Designing a minibinder for a bacterial hemerythrin-like protein

The target is a bacterial hemerythrin-like domain-containing protein.

Target sequence: MAIVAWNEAFVTGVVTIDQQHRQLFDILNRLHDKSLNAHSDRTDLQASLDRLDQYARFHFTEEERLMEAGRYPDLELHRQSHERFRQKLAELKQLAEEGDLREAFAASLSFLLEFLVRHVQQEDRLYVPWVGRG

Starting binder: SKEKRNDKKMTKIYLKAVDIAEKYSEEEYEELSKEVVEEVVSEDGEKDEELLNLALGVAPLLGQLLFNQ

Predicted starting complex, target first:
């Protein structure tokens, strides 16, 4: 059972994007489970961040493709948000390698929760009216 | 930078919320987490409405993670 469950606050109505956002919930819930496990180590955190990186590469490419095809006027602002995500992810990977492990898990989980609120719930809804127009 | 300072504040809020969840009930968490958010966001004497609103949005989701175990 998912600890943070998919709900109406995260639905965009674009089926493929909603499916991809559900994958983010899986990554979040698994990272949370690892953070509670006394045997988790740097390799476990690094694997979660690598999966997040692979997810983001695929997901952001799909979002930007849809926004470009639909001529979403704020595409460049949205791309900047995706670039900021990648920069912060790189910082988290460095912290996971070199920093305090408890802090690295906390920073990673905090970042994902922030991303759900700021990006998924708010920013990703803005391009929906443009999807399928072009 | 301000962005790095805000990242550290969010991590601090996360860690304090974990401490609250270990000691208090889910009902008590709701109020105590709001107090922590307000205290940490304003630590440097700054009023950052965007950070405050973000942290107030995160705290309930974090509660779901902490109390559904």

Every structure and change in binding described here is computed, not measured.

1. Q: Does A21G strengthen how the binder holds onto the target? A: Yes, predicted binding is far stronger, and the variant becomes the incumbent, the design to beat. Position 21 sits in the binder's first helix, where neither alanine nor glycine makes steady contact with the target, so the contacts don't explain the gain.

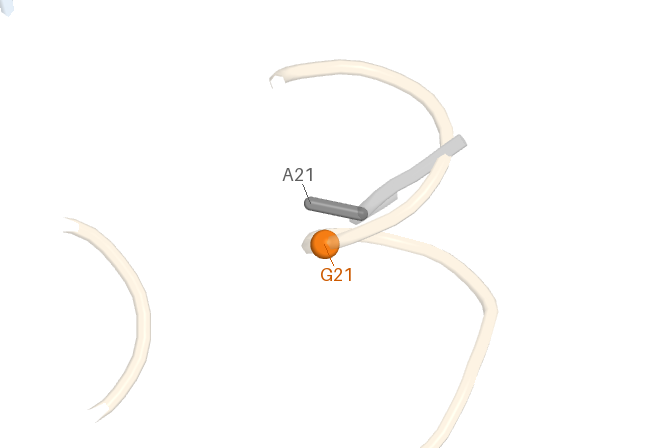
A21G, with no target residue near enough to draw; close-ups show old side chains in gray, new ones in orange and target residues in blue. Here and below, any dashes link polar atoms that lie close in one sampled model; the discussion ignores those that don't recur across predictions.

2. Q: Say we engineer L54F into the binder. Gain, loss, or no real change? A: A large predicted loss. In the binder's third helix, both side chains rest against target E114, V117 and R118, but binder V58 now loses touch with E114. The bulkier ring may crowd this patch.

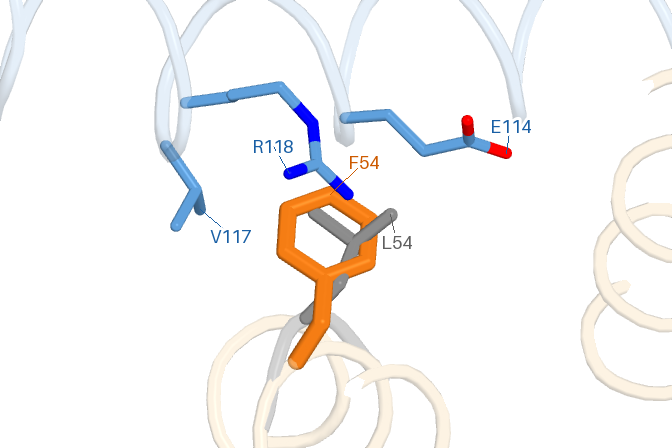
L54F beside target E114, V117 and R118.

3. Q: Is the S42N, L51F, L54T variant better, worse, or the same as the incumbent? A: Better in the prediction, and all three substitutions carry forward. In the binder's second helix, position 42 stays clear of the target. In the third, F51 grazes target E114, where leucine had no steady contact, and the smaller T54 keeps target E114 and V117 while releasing R118. Binder M10 also settles against target S110. This round alone can't divide the credit.

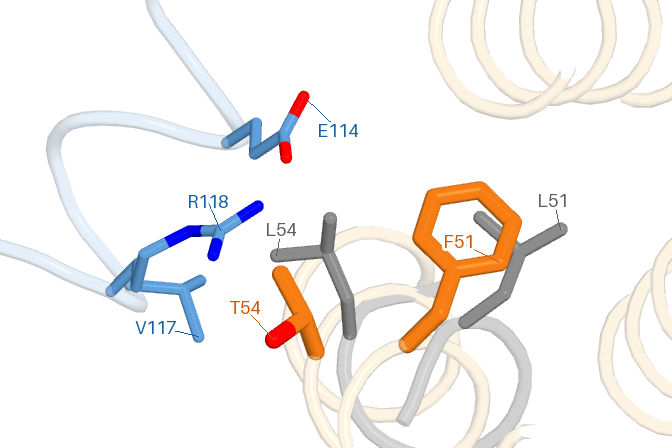
L54T and L51F with target E114, V117 and R118.

4. Q: Do D7N, L15F and L65N together tighten the binder's hold? A: No, predicted binding is much weaker, and the variant has no reliable placement on the target. In the incumbent, D7 forms a salt bridge with target K88, though it lies near the like-charged E91 and E114. Binder L15 rests on target A106, and binder L65 on target V4, H32 and L113. Any of the three substitutions could be responsible.

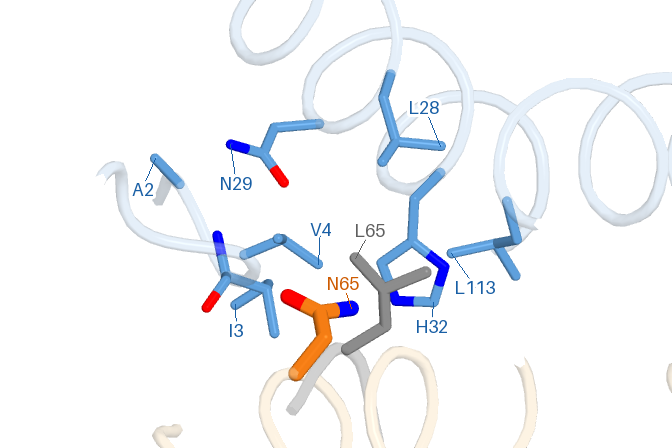
L65N, laid onto the earlier pose, near target V4, H32 and L113.

5. Q: Suppose we introduce E3Q, Y14L and F51H. Gain, loss, or no real change? A: A heavy computed loss, leaving the binding position uncertain. Binder E3 and F51 only brush the target, at R84 and E114 respectively, whereas Y14 in the first helix spreads across target A106, L109, S110 and L113. Losing that broad ring is a plausible cause, but it isn't tested alone.

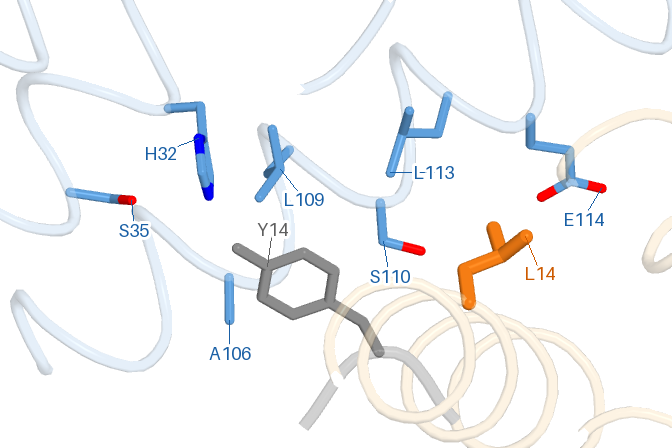
Y14L with target A106, L109, S110 and L113.

6. Q: Is T11I better, worse, or the same as the incumbent? A: It is predicted to be better, and becomes the new incumbent. In the binder's first helix, threonine touches target A106 and A107 and hydrogen-bonds to S110, while isoleucine keeps only A107. Fewer contacts don't obviously explain a gain, though a nonpolar side chain may suit this alanine surface better.

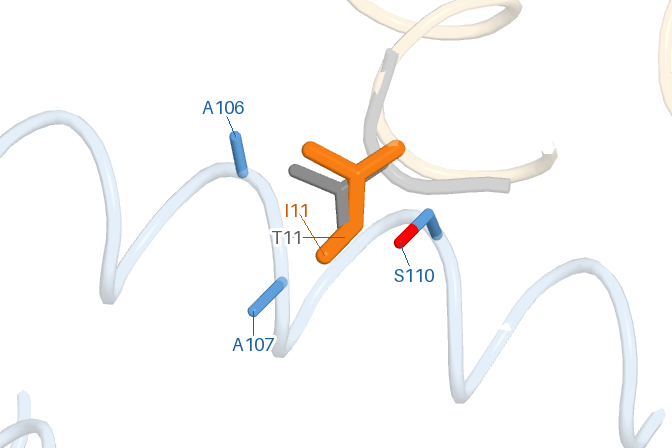
T11I next to target A106, A107 and S110.

7. Q: Does combining T54L, G57R and Q64M strengthen binding? A: No, modelled binding gets weaker. Along the binder's third helix, L54 regains target R118, and R57 leans on target V117, which glycine hardly reaches. M64 merely skims the target, giving up glutamine's packing against V4 and its hydrogen bond to the A5 backbone. Binder M10 also loses target E114. No single substitution can be blamed from this round.

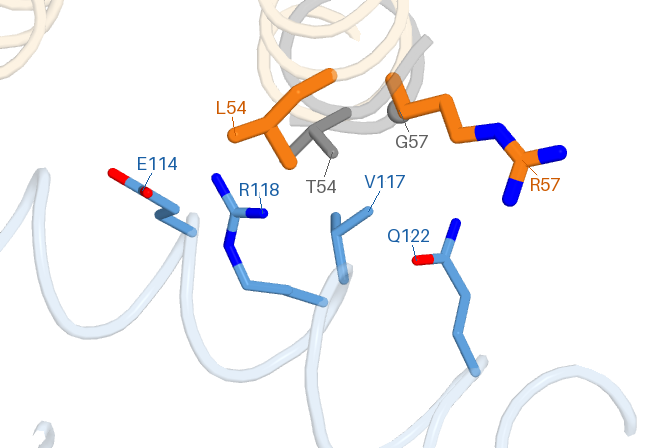
T54L and G57R with target E114, V117, R118 and Q122.

8. Q: Say we make T54L alone. Gain, loss, or no real change? A: A predicted loss. Leucine adds target R118 to threonine's contacts with E114 and V117, yet the extra reach doesn't pay. Together with round 2, this suggests that a compact side chain fits best, and that L54T contributes to the gain in round 3.

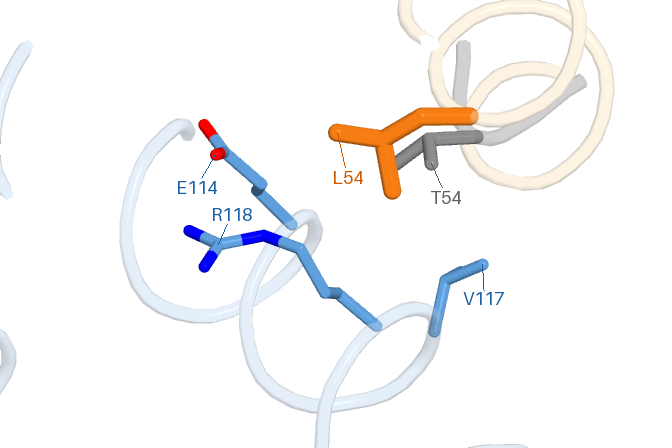
T54L against target E114, V117 and R118.

9. Q: How does L15Q compare with the incumbent: better, worse, or the same? A: Far worse by prediction, with no dependable docking. Leucine, in the binder's first helix, touches only target A106. That small hydrophobic contact may matter more than it looks, and a polar amide is probably a poor replacement.

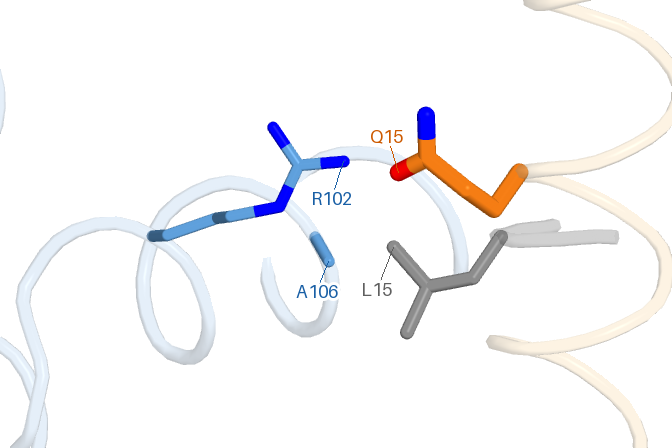
L15Q, laid onto the earlier pose, near target R102 and A106.

10. Q: Does D19E give the binder a firmer grip? A: No, predicted binding stays roughly where it was, and the incumbent keeps D19. This first-helix position has no lasting target contact with either residue, and the substitution preserves the charge.

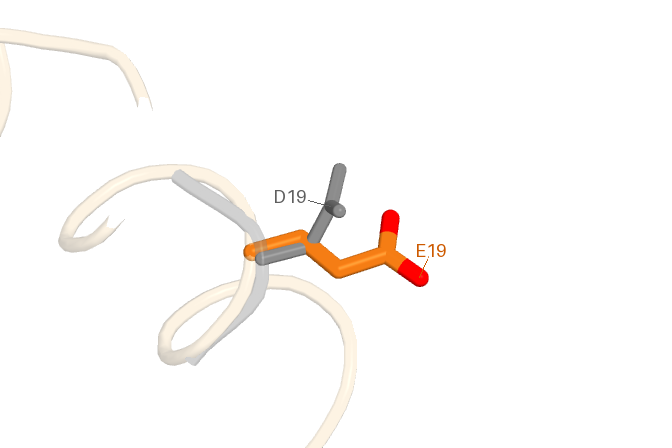
D19E, with no target residue close enough to be drawn.

11. Q: Suppose we put in F51I. Gain, loss, or no real change? A: A computed loss. Isoleucine gives up the ring's light touch on target E114. Binder M10 stops packing against target S110 and E114, and binder Y14 loses S110. A backbone hydrogen bond between M10 and S110 appears, as does a salt bridge from binder E50 to target R118, but they apparently don't compensate. F51 may help indirectly by positioning other residues.

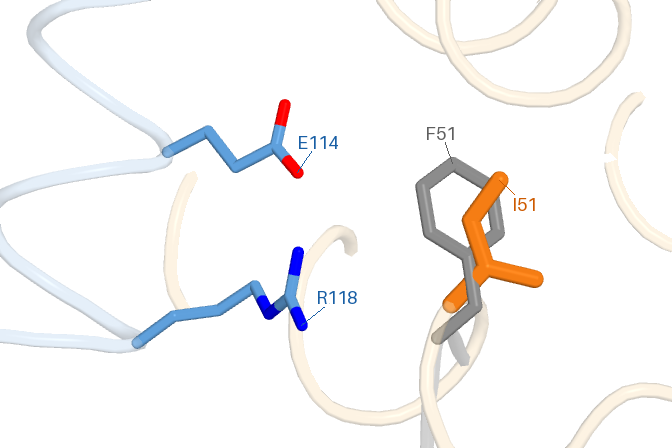
F51I near target E114 and R118.

12. Q: Is the T54E variant better, worse, or the same? A: Much worse in the model. Glutamate forms a salt bridge with target R118, but it loses threonine's contact with V117 and brings a negative charge up against target E114. Repulsion and lost packing probably outweigh the new ion pair.

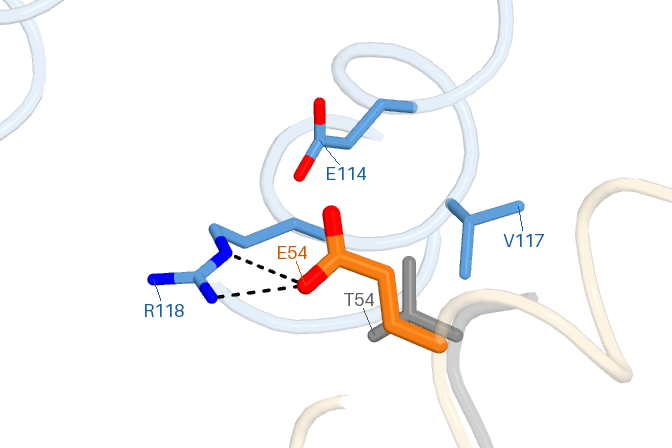
T54E among target E114, V117 and R118.

13. Q: Does G57Y strengthen the binder's hold? A: No, binding is predicted to weaken. Tyrosine lies against target V117, which glycine only grazes, and binder L65 picks up target I3. However, binder L61 loses target L116 and binder Q64 loses target V4. The added bulk may nudge the third helix out of its seat.

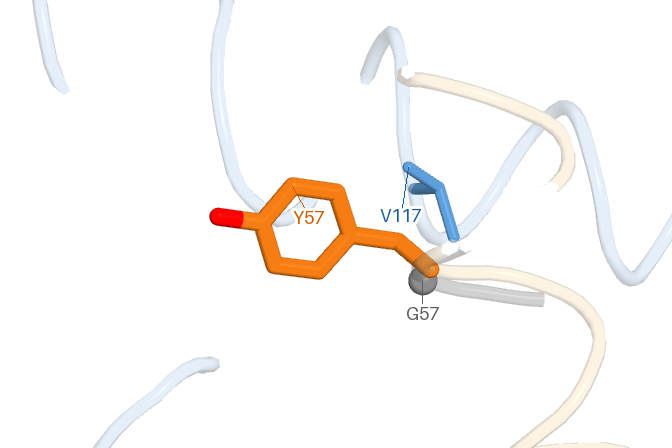
G57Y beside target V117.

14. Q: Say we build in L65H. Gain, loss, or no real change? A: A large modelled loss. Leucine nestles against target V4, H32 and L113, with a backbone hydrogen bond to H32. Histidine keeps V4, adds A2 and hydrogen-bonds to H32, as binder Y14 now does too, but it no longer reaches L113. Binder Q64 also loses its hold on target V4 and the A5 backbone. Polar bonds seem a poor trade for leucine's hydrophobic fit.

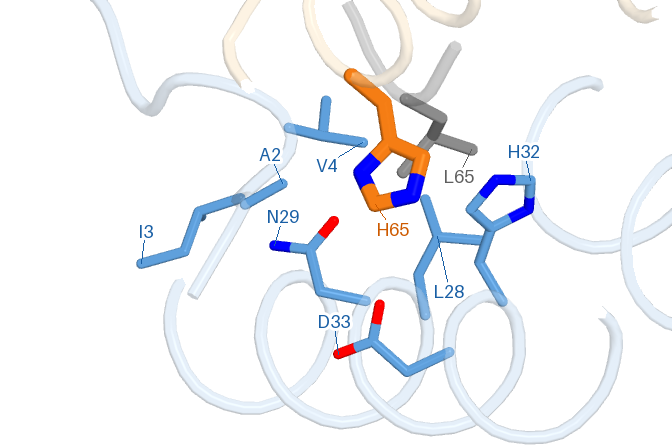
L65H with target A2, V4 and H32 among its neighbors.

15. Q: Is the Y14S, L61V, N68Q variant better, worse, or the same as the incumbent? A: Far worse in the prediction, which finds no convincing binding position. The substitutions shrink two well-packed binder residues: Y14, on target A106, L109, S110 and L113, and third-helix L61, on target F10 and L116. N68, in the binder's tail, only brushes the target's first three residues. Lost packing is a likely cause, though the effects can't be separated.

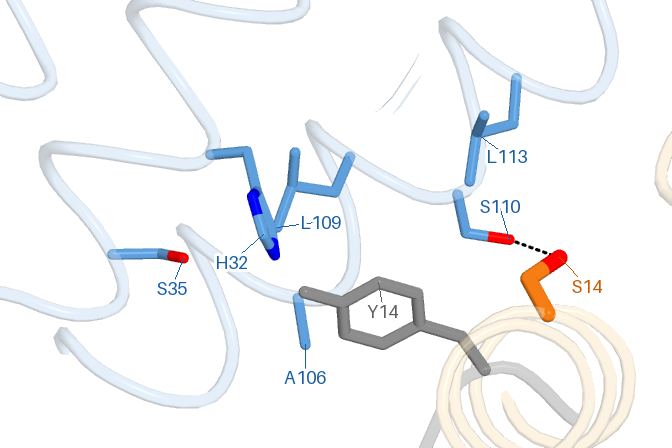
Y14S facing target A106, L109, S110 and L113.

16. Q: Does V58K strengthen binding? A: No, predicted binding is far weaker, and the variant can't be placed with confidence. Valine, in the binder's third helix, fits against target L113, E114 and V117. Lysine could in principle pair with E114, but a long, charged side chain probably can't be accommodated between the hydrophobic residues.

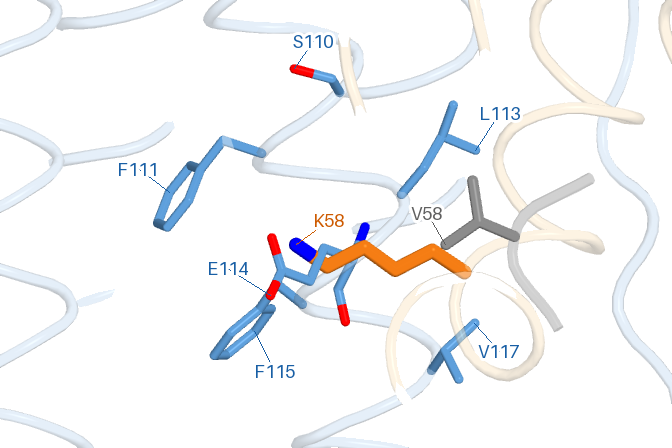
V58K, laid onto the earlier pose, near target L113, E114 and V117.

17. Q: Suppose we combine L15Q, L65V and Q69E. Gain, loss, or no real change? A: A steep predicted loss, with no trustworthy placement. In the incumbent, L15 touches target A106, L65 touches target V4, H32 and L113, and the terminal Q69 has no steady partner. L15Q does comparable damage alone in round 9, so we learn little about the other two.

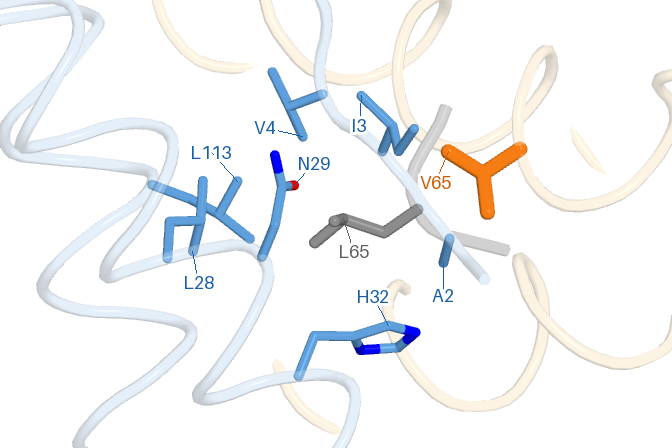
L65V, laid onto the earlier pose, near target V4, H32 and L113.

18. Q: Is F51W better, worse, or the same as the incumbent? A: Worse, as computed. Like phenylalanine, tryptophan just grazes target E114, and binder N68 gains a hydrogen bond to the backbone of target I3. These contacts don't account for the loss.

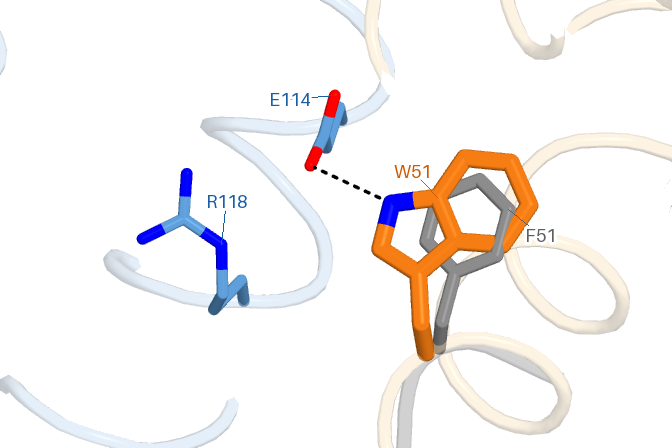
F51W near target E114 and R118.

The best design is the incumbent from round 6. It carries T11I, A21G, S42N, L51F and L54T, and is predicted to bind far better than the starting binder, with a confidently modelled interface.

Final binder: SKEKRNDKKMIKIYLKAVDIGEKYSEEEYEELSKEVVEEVVNEDGEKDEEFLNTALGVAPLLGQLLFNQ

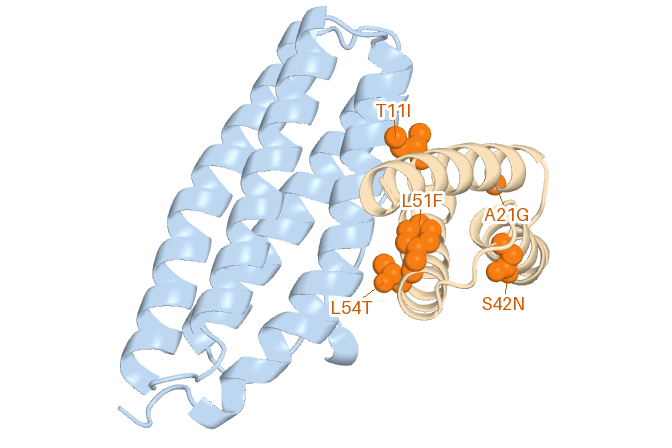
The final complex, with the target in pale blue, the binder in pale orange and side chains that differ from the start as orange spheres.

So what does this target want? The predictions favor mostly hydrophobic packing from the binder's first and third helices. On the first, they favor isoleucine at 11 against target A107 and leucine at 15 against target A106. Y14 covers target A106, L109, S110 and L113 and looks worth keeping, although it is only ever changed alongside other residues. Binder M10 adds packing on target S110 and E114, while binder K4 and D7 form salt bridges with target E91 and K88, respectively.

On the third helix, the predictions favor a compact, uncharged threonine at 54 against target E114 and V117, valine at 58 against target L113, E114 and V117, and leucine at 65 against target V4, H32 and L113. Binder L61, L62 and Q64 complete this face, though none is tested alone. Glycine at 21 and phenylalanine at 51 are also favored, despite having little or no direct contact.

The predictions argue against bulk at binder positions 54 and 57, glutamate at 54, lysine at 58, and polar replacements for L15 or L65. A new salt bridge or hydrogen bond does not make up for lost packing in any of these modelled variants.